Shaping an antibody Fv against a DUF6894 domain-containing protein

The starting design is an antibody Fv that lies along an exposed strand of its target, a DUF6894 domain-containing protein from Hyphomicrobiales, and reaches across to a helix. All structures and binding effects here are computed, and none is measured.

Target sequence: MTHYFIDTFDGMLDVRDGIGAEFASYDRACAEARRAVRDMIRDYTDDGGSRPISVSVRNRDGKTVYALRLDLSESFDRDD

Starting design, numbered sequentially along each chain: VH: QVQLVQSGAEVKKPGASVKVSCKASGYNFKYLYIHWVRQAPGQGLEWMGTIDVLLGKTNYAQKFQGRVSMTRDTSTSTVYMELSSLRYEDTAVYYCARPLVVPPNEGTIVVKNALDYWGQGTLVTVSS VL: QSVLTQPASVSGSPGQSITISCTGTSSNIGYSDSVSWYQQHPGKAPKLMIYEVSKRPSGVSSRFSGSKSGNTASLTISGLQAEDEADYYCFSFDDNYQGVFGGGTKLTVL

Computed backbone of the complex, before any changes:
Amino acid sequence: MTHYFIDTFDGMLDVRDGIGAEFASYDRACAEARRAVRDMIRDYTDDGGSRPISVSVRNRDGKTVYALRLDLSESFDRDD
Amino acid sequence: QVQLVQSGAEVKKPGASVKVSCKASGYNFKYLYIHWVRQAPGQGLEWMGTIDVLLGKTNYAQKFQGRVSMTRDTSTSTVYMELSSLRYEDTAVYYCARPLVVPPNEGTIVVKNALDYWGQGTLVTVSS
Amino acid sequence: QSVLTQPASVSGSPGQSITISCTGTSSNIGYSDSVSWYQQHPGKAPKLMIYEVSKRPSGVSSRFSGSKSGNTASLTISGLQAEDEADYYCFSFDDNYQGVFGGGTKLTVL
Repeated sequence: MTHYFIDTFDGMLDVRDGIGAEFASYDRACAEARRAVRDMIRDYTDDGGSRPISVSVRNRDGKTVYALRLDLSESFDRDD
Repeated sequence: QVQLVQSGAEVKKPGASVKVSCKASGYNFKYLYIHWVRQAPGQGLEWMGTIDVLLGKTNYAQKFQGRVSMTRDTSTSTVYMELSSLRYEDTAVYYCARPLVVPPNEGTIVVKNALDYWGQGTLVTVSS
Repeated sequence: QSVLTQPASVSGSPGQSITISCTGTSSNIGYSDSVSWYQQHPGKAPKLMIYEVSKRPSGVSSRFSGSKSGNTASLTISGLQAEDEADYYCFSFDDNYQGVFGGGTKLTVL
């Protein structure tokens, strides 16, 4: 088991994790962080616009060892 | 205002299970951990474990490994702690607690490894 | 389960300063920068007084201070008041991410 910290940005709130969790491996930490982005998309509101959602994995030394950024953008061609 | 409201007192027989709820309000529930701590009558505080609400990952105190289960329901902003195979020494007040958060900058919070807000406690009595 | 060692009781008179020790090992107190202290009055939930060894959360009196040296953390309460009479617990995570409380110290204000 290896301890990692999962930091998130949901487009409005930036959360730095000071507690962390135990993961079976680096790859498992990345996979679970990726799942967290999918869960954060579910909470994204209509007024989100083109805001990034991101997650990063930090090791015990404070180094970011994985990051995922999702950019949501919309394109409109008005049907007037 | 942050609040943690726990379910009511319970009386159980040895060998039964108990499930205590902790309903959170007044903060962004999904991004923060919840700890569980118990206190037997006349005794000190004992850490039972932590649940990461975002990931659903748990970290249990070794003493309770195999008897404790912590879960969350984000739709109701509630966490649960279930303790099985109850013994007389499990008689205690059970607390949920949220970590301290400090805002170093506007729009950013840092989750600290300290227990800032506590529920009111749930007395669980194990008796025959 | 590990327990951090605290004196069972301490006492002081109003206006005095007292210090409560919390001794662990290199694997918990000596390892962690996240030592915290809790005050608990009878029948109440604990209240966070100190975090990260020496920092005070908002609303906690500057009469409360914390420090750490080696494997021992200390809580100092200056200018003792009657309402300081309570139980005090230290807390730390160890290097295996297990939470460990101290045994608790009963403070009596005489």

The heavy-chain CDR-H3 loop makes backbone hydrogen bonds with target Asp14, Arg16 and Gly18, much as neighbouring strands do in a sheet. CDR-H1 covers target Leu13, Val15 and Ile19, while CDR-H2 meets Phe23 and the helix. Heavy-chain Lys30 and Lys57 form salt bridges with target Asp43 and Glu32, and the light chain contacts His3 and Arg60. This design is the running best as the trials begin.

What happens with heavy-chain Y31L+P99L+G107R and light-chain D95W? Tyr31 hydrogen-bonds to target Asp10 and covers Leu13 and Val15, Pro99 rests on target Ile19, Gly107 pairs with the target Asp14 backbone, and Asp95 grazes target Arg60. The variant is predicted to bind far worse, and no reliable pose emerges. Losing the tyrosine's hydroxyl or the glycine's flexibility could matter, but the substitutions cannot be separated.

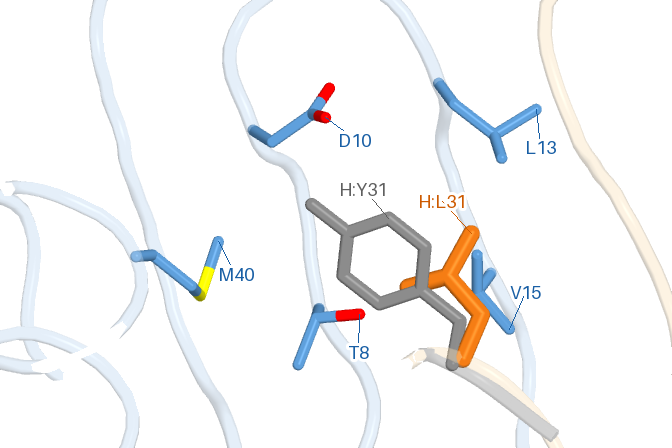
Heavy-chain Y31L is overlaid on the earlier pose near target Asp10, Leu13 and Val15, with the old side chain gray, the new one orange and the target blue. Only one of the repeated predictions is pictured each time, with dashes for its possible hydrogen bonds; the text goes by what most predictions agree on, which may be fewer bonds.

How does heavy-chain L55Y+V110W fare? Leu55 touches target Phe23 and hydrogen-bonds through its backbone to Arg35, while Val110 lies against target Arg16. The pair is predicted to be severely damaging. The model cannot place the variant dependably, perhaps because one of the large rings crowds the interface.

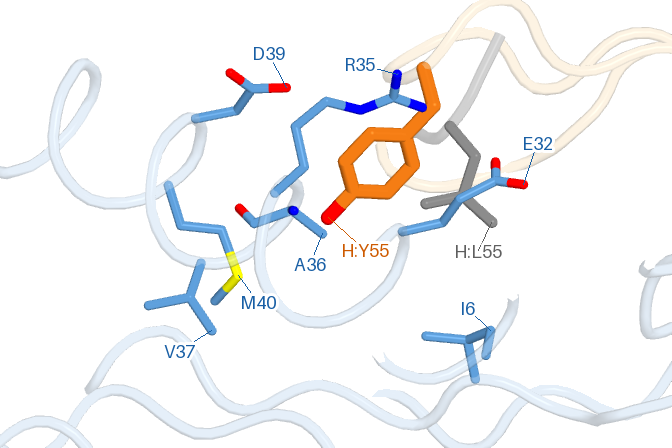
Heavy-chain L55Y is overlaid on the earlier pose near target Ile6, Arg35 and Ala36.

What about heavy-chain Y33H+K112E? Tyr33 hydrogen-bonds to target Asp17 and the Gly20 backbone and leans on Ile19, which Lys112 only brushes. This variant is less likely to bind, by the model. His33 and Glu112 both contact Ile19, but the Tyr33 hydrogen bonds vanish, as does the bond from heavy-chain Tyr31 to target Asp10. Heavy-chain Asp52 now sits near target Asp17, so repulsion may add to those losses.

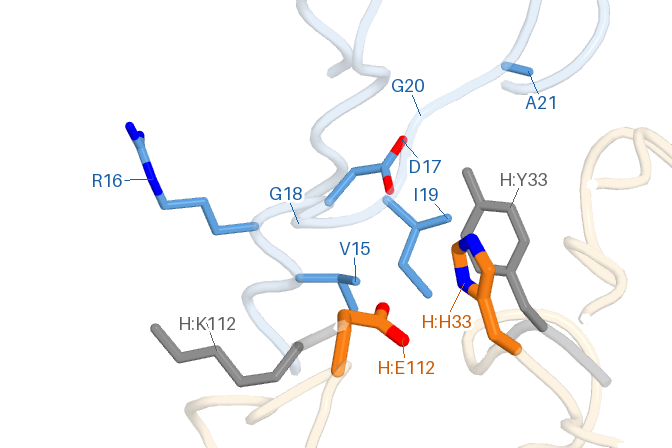
Heavy-chain Y33H+K112E is shown with target Asp17, Ile19 and Gly20.

What follows from heavy-chain Y31S+Y33P+L55N with light-chain Y97F? The heavy-chain residues touch the target around Asp10, Asp17 and Phe23 respectively, and Tyr97 meets target His3 and hydrogen-bonds to Arg60. Predicted binding diminishes sharply, leaving no trustworthy pose. Removing rings and hydrogen-bonding groups across the interface probably costs too much at once.

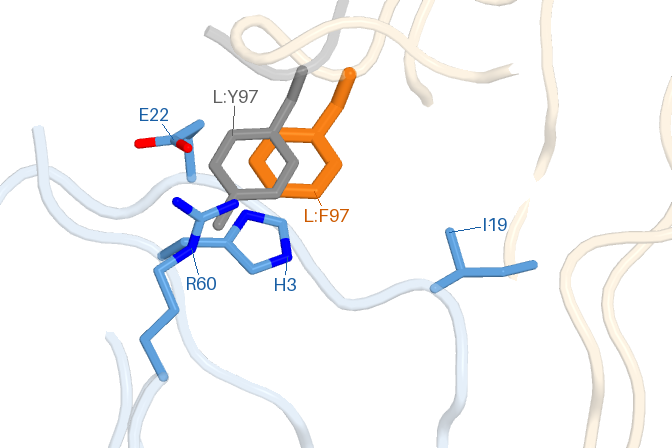
Light-chain Y97F is shown with target His3 and Arg60.

Where does heavy-chain Y33I+L54E+T108L+I109Y lead? Tyr33 bonds to target Asp17, Leu54 touches target Ala36, Thr108 meets target Asp14, and Ile109 covers target Leu13 and Val15 while pairing with the strand. The design is predicted to bind much worse and has no settled pose. Glutamate may be unwelcome on this acidic surface, and tyrosine may overfill position 109.

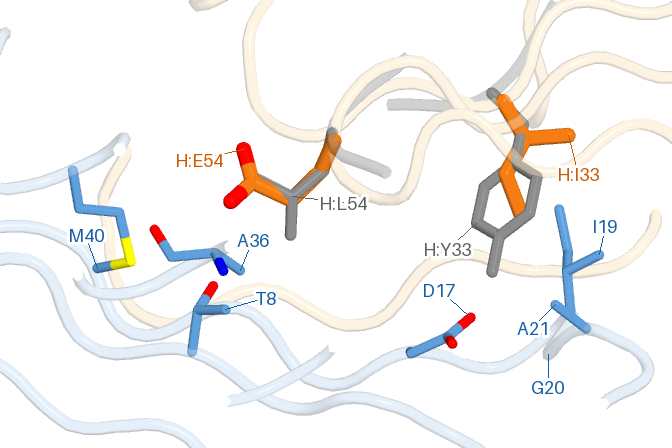
Heavy-chain Y33I+L54E is overlaid on the earlier pose near target Asp17, Ile19 and Ala36.

And heavy-chain L54V+I109Q? Leu54 and Ile109 supply nonpolar contact with target Ala36 and with Leu13 and Val15, respectively. By the model, binding becomes far less likely, and the placement is unreliable. Polar glutamine probably suits the Leu13 and Val15 patch poorly, though the shorter valine may share the blame.

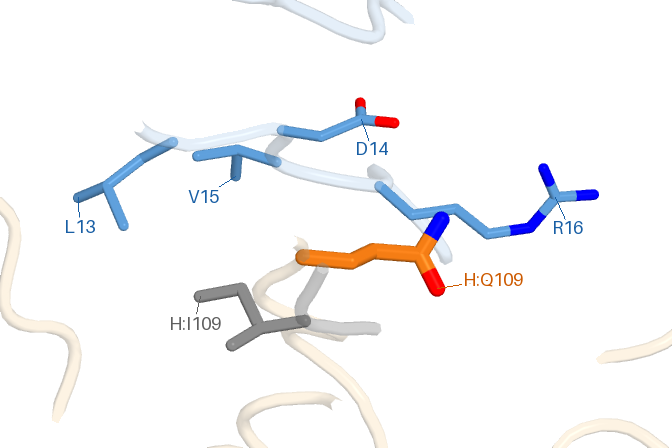
Heavy-chain I109Q is shown with target Leu13, Asp14, Val15 and Arg16.

What comes of heavy-chain V110E+V111I with light-chain Y31W+S34D? Val110 lies on target Arg16, and Val111 pairs with the strand and touches target Ile19. Light-chain Tyr31 hydrogen-bonds to target Arg60, while Ser34 has no lasting contact. The combination is predicted to boost binding and becomes the running best. Glu110 forms a salt bridge with Arg16, and Ile111 extends to target Val15 while keeping its backbone bonds. These gains may outweigh the lost light-chain hydrogen bonds to Arg60, although no substitution can be credited alone.

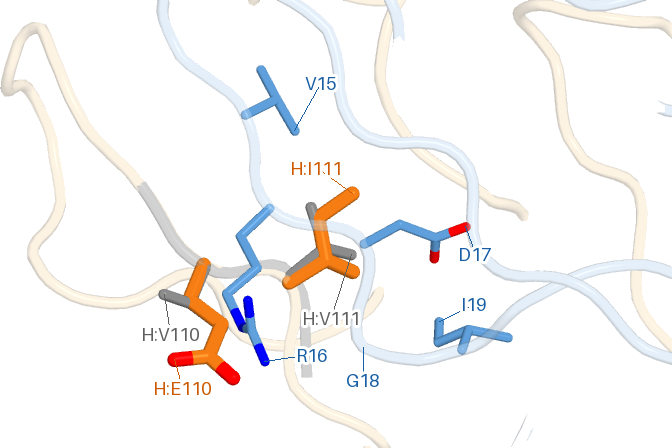
Heavy-chain V110E+V111I is shown with target Val15, Arg16 and Ile19.

What does heavy-chain Y33H+I34M do on this background? Tyr33 still bonds to target Asp17 and Gly20, and Ile34 makes no regular target contact. The variant is predicted to bind better, so both substitutions are carried forward. His33 keeps the Ile19 contact and this time the Gly20 bond, although heavy-chain Asp52 again approaches target Asp17. Met34 stays off the target, and the contacts do not explain the gain. The opposite result with Y33H+K112E suggests that the accompanying substitutions matter.

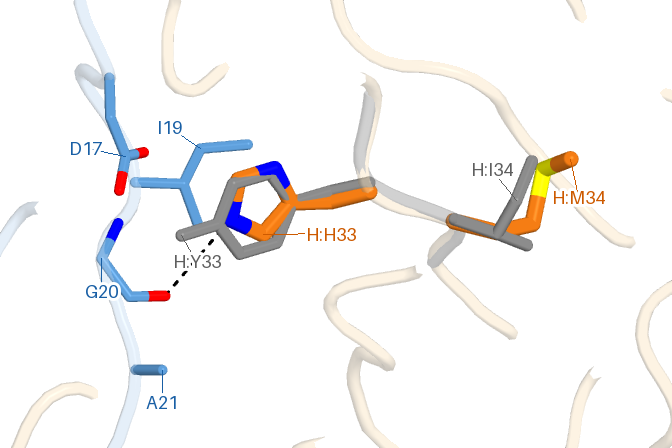
Heavy-chain Y33H+I34M is shown with target Asp17, Ile19 and Gly20.

How about heavy-chain Y31D+K57Y+T108I with light-chain W31R? Tyr31 holds target Asp10, Leu13 and Val15, Lys57 lies across target Ala21 and Phe23, Thr108 touches target Asp14, and Trp31 skims target Arg60. The set is predicted to be damaging. Tyr57 gains a hydrogen bond to target Arg28 and Ile108 retains Asp14, but Asp31 scarcely reaches the target and light-chain Arg31 loses touch. Trading the Tyr31 ring for a small acid near Asp10 is a plausible cause.

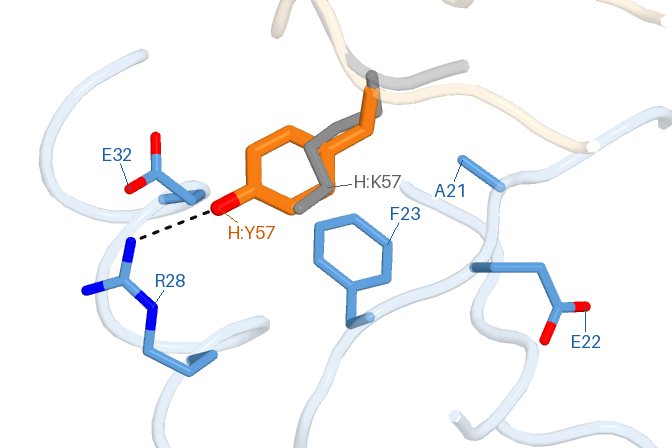
Heavy-chain K57Y is shown with target Phe23, Arg28 and Glu32.

What is the effect of heavy-chain L54R+L55I? Leu54 rests on target Ala36, and Leu55 now contacts target Ile6, Phe23, Glu32 and Arg35. Predicted binding hardly changes, and the running best stands. Arg54 forms a salt bridge with target Asp17 and bonds to the Ile6 backbone, while Ile55 keeps only Phe23 and heavy-chain Lys30 loses its salt bridge. Gains and losses seem to cancel.

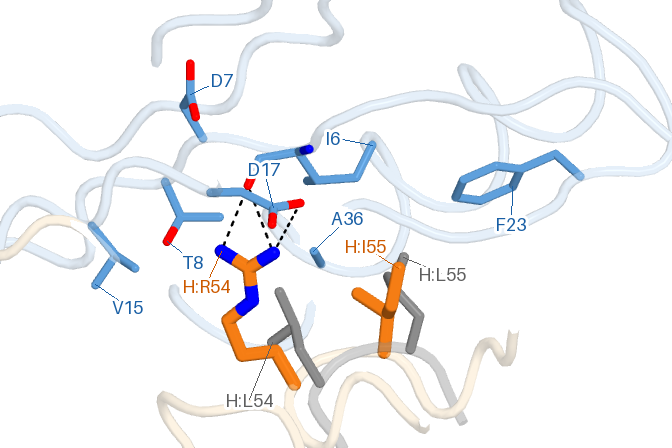
Heavy-chain L54R+L55I is shown with target Ile6, Asp17, Phe23 and Ala36.

How does the interface respond to heavy-chain H33W+I111Y? His33 and Ile111 both touch target Ile19, with Ile111 also covering Val15 and pairing with the strand. The pair is predicted to diminish binding greatly, and the model finds no convincing pose. The space around Ile19 may be too tight for both larger rings.

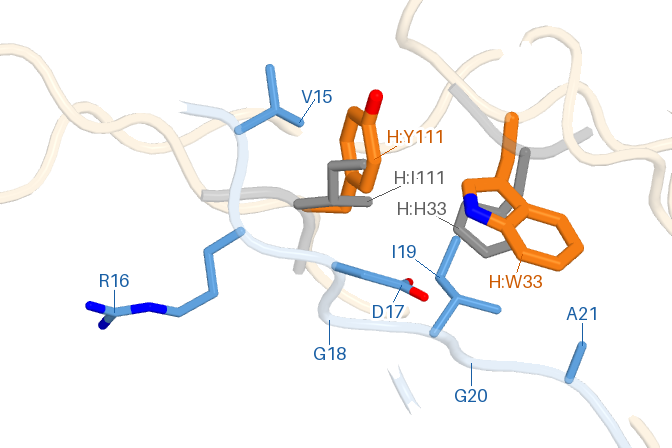
Heavy-chain H33W+I111Y is shown with target Val15, Ile19 and Gly20.

What about heavy-chain N28A+D52F? Asn28 by now only grazes target Leu13, and Asp52 sits near the like-charged target Asp17. The pair is predicted to be advantageous and joins the running best. Phe52 settles against target Ile6 and Asp17, heavy-chain Lys57 regains its salt bridge to target Glu32, and Ala28 remains peripheral. Replacing repulsion with packing is the likeliest reason, though D52F is not tried alone.

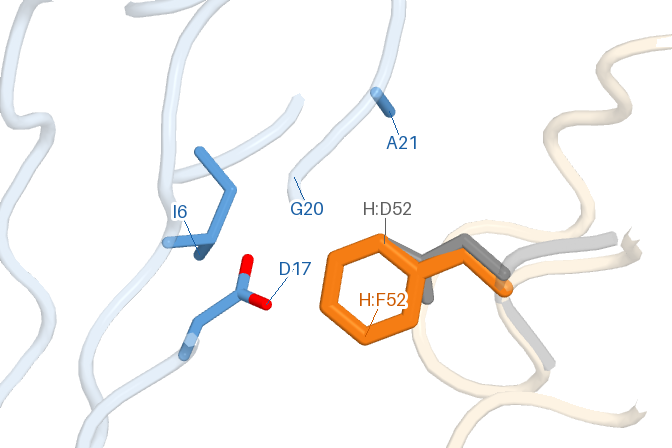
Heavy-chain D52F is shown with target Ile6 and Asp17.

What does heavy-chain E110R+N113A bring? Glu110 has the salt bridge to target Arg16, and Asn113 touches target Ile19. The substitutions are predicted to be tolerated, but are not kept. Arg110 lies against Arg16 despite their like charges, and Ala113 largely lets go of Ile19. The salt bridge therefore seems to contribute little.

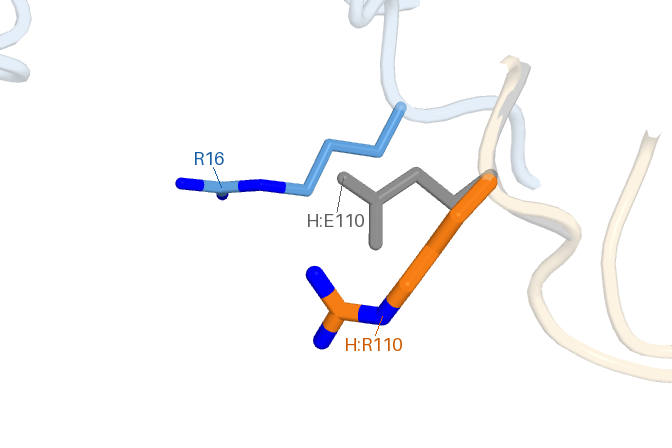
Heavy-chain E110R is shown with target Arg16.

And heavy-chain F52R+E110V? Phe52 covers target Ile6 and Asp17, and Glu110 pairs with target Arg16. This design is predicted to bind worse. Arg52 makes a salt bridge with Asp17 and bonds to the Ile6 backbone, and Val110 still touches Arg16, but heavy-chain Lys57 loses its hold on target Ala21 and Glu22. Since position 110 accepts even a charge reversal, the missing phenyl ring is the stronger suspect.

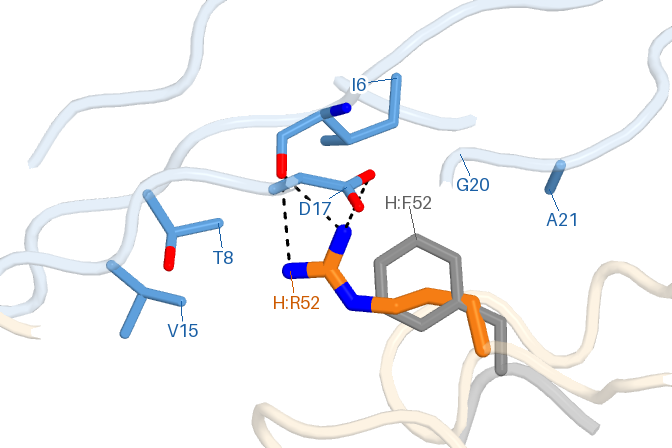
Heavy-chain F52R is shown with target Ile6, Val15 and Asp17.

What happens with heavy-chain T108G+E110A? These side chains rest on target Asp14 and Arg16, respectively. The variant is about as likely to bind, by the model, and the running best is unchanged. Both new residues make only glancing contact, which suggests that the loop's grip comes from its backbone and other side chains.

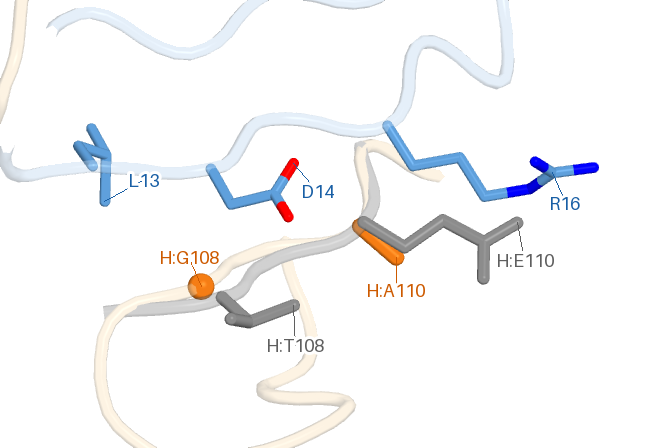
Heavy-chain T108G+E110A is shown with target Leu13, Asp14 and Arg16.

How does heavy-chain P99H with light-chain Y97L fare? Pro99 touches target Ile19, and Tyr97 lies against target His3 and is again hydrogen-bonded to Arg60. The pair is predicted to diminish binding. His99 keeps Ile19, Leu97 exchanges Arg60 for target Glu22, and heavy-chain His33 bonds to target Asp17 instead of Gly20. Losing proline's rigidity or tyrosine's broad contact could be responsible.

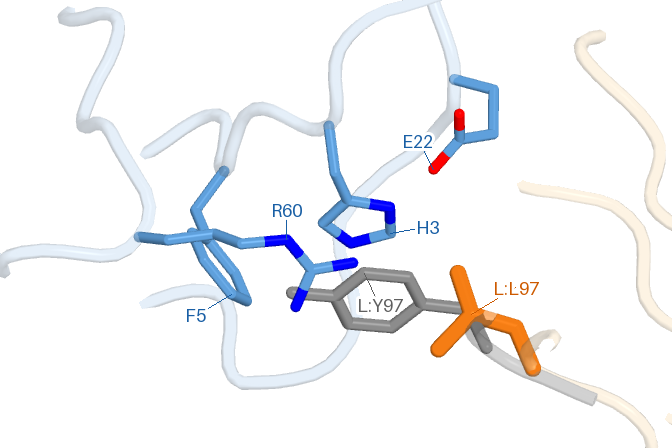
Light-chain Y97L is shown with target His3, Glu22 and Arg60.

What follows from heavy-chain I109L+E110K? Ile109 covers target Leu13 and Val15, beside the Glu110 salt bridge to target Arg16. Binding is predicted to stay about level, so neither is adopted. Leu109 loses Val15 but keeps Leu13 and the backbone bonds, while Lys110 hardly meets Arg16. Another aliphatic side chain apparently serves at 109.

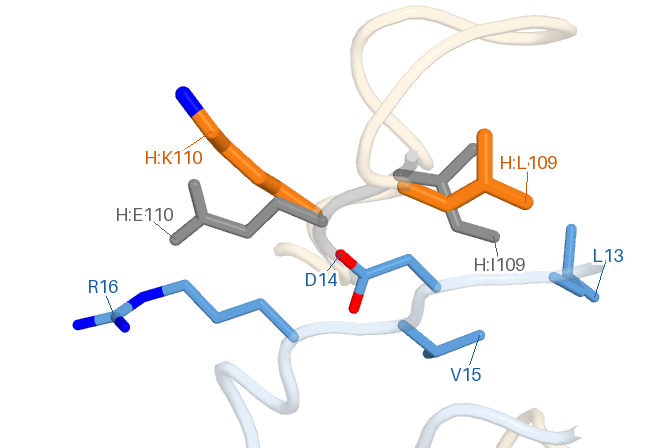
Heavy-chain I109L+E110K is shown with target Leu13, Val15 and Arg16.

What comes of heavy-chain I109M with light-chain Y97R? Ile109 sits on target Leu13 and Val15, and Tyr97 on target His3 and Arg60. The pair is predicted to be tolerated, leaving the running best in place. Met109 preserves the isoleucine's contacts, while Arg97 keeps only His3. The Arg60 bond thus looks dispensable, which shifts some suspicion for the preceding Y97L variant's loss onto P99H.

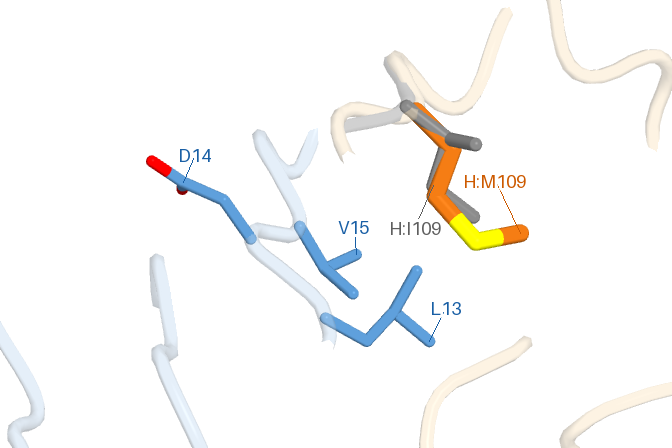
Heavy-chain I109M is shown with target Leu13, Asp14 and Val15.

The best design overall carries heavy-chain N28A+Y33H+I34M+D52F+V110E+V111I and light-chain Y31W+S34D. It is predicted to bind far better than the start, with a confidently modelled interface.

Final design: VH: QVQLVQSGAEVKKPGASVKVSCKASGYAFKYLHMHWVRQAPGQGLEWMGTIFVLLGKTNYAQKFQGRVSMTRDTSTSTVYMELSSLRYEDTAVYYCARPLVVPPNEGTIEIKNALDYWGQGTLVTVSS VL: QSVLTQPASVSGSPGQSITISCTGTSSNIGWSDDVSWYQQHPGKAPKLMIYEVSKRPSGVSSRFSGSKSGNTASLTISGLQAEDEADYYCFSFDDNYQGVFGGGTKLTVL

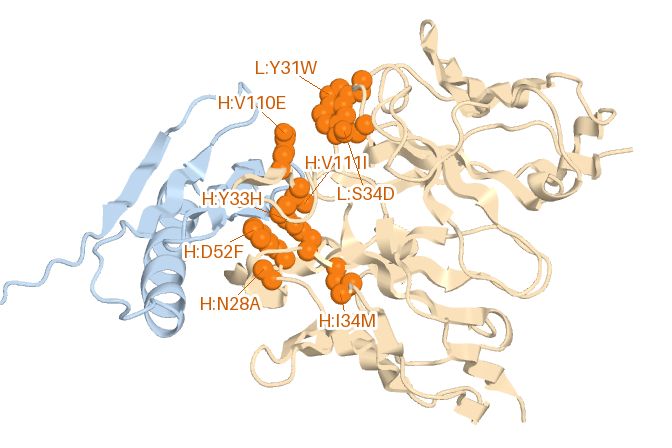
The whole final complex shows the target in pale blue, the binder in pale orange and the substituted side chains as orange spheres.

The predictions favor a binder whose CDR-H3 backbone pairs with target Asp14, Arg16 and Gly18, with medium nonpolar side chains at heavy-chain 109 and 111 covering target Leu13, Val15 and Ile19. Around that core, they favor heavy-chain Tyr31 reaching target Asp10, His33 and Pro99 beside Ile19, Phe52 against Ile6 and Asp17, and leucine or isoleucine at 55 against Phe23. Heavy-chain Lys30 and Lys57 complement the acidic target helix. Heavy-chain 108, 110 and 113 appear permissive, and light-chain 97 accepts arginine as well as tyrosine.

Because every trial combines substitutions, the cautions are inferences. The predictions disfavor small replacements for heavy-chain Tyr31, a charge at heavy-chain 52, glutamine at 109, and large rings at 55, 109 or 111. On this target, preserved strand pairing and well-fitted nonpolar contact appear to count for more than an added salt bridge.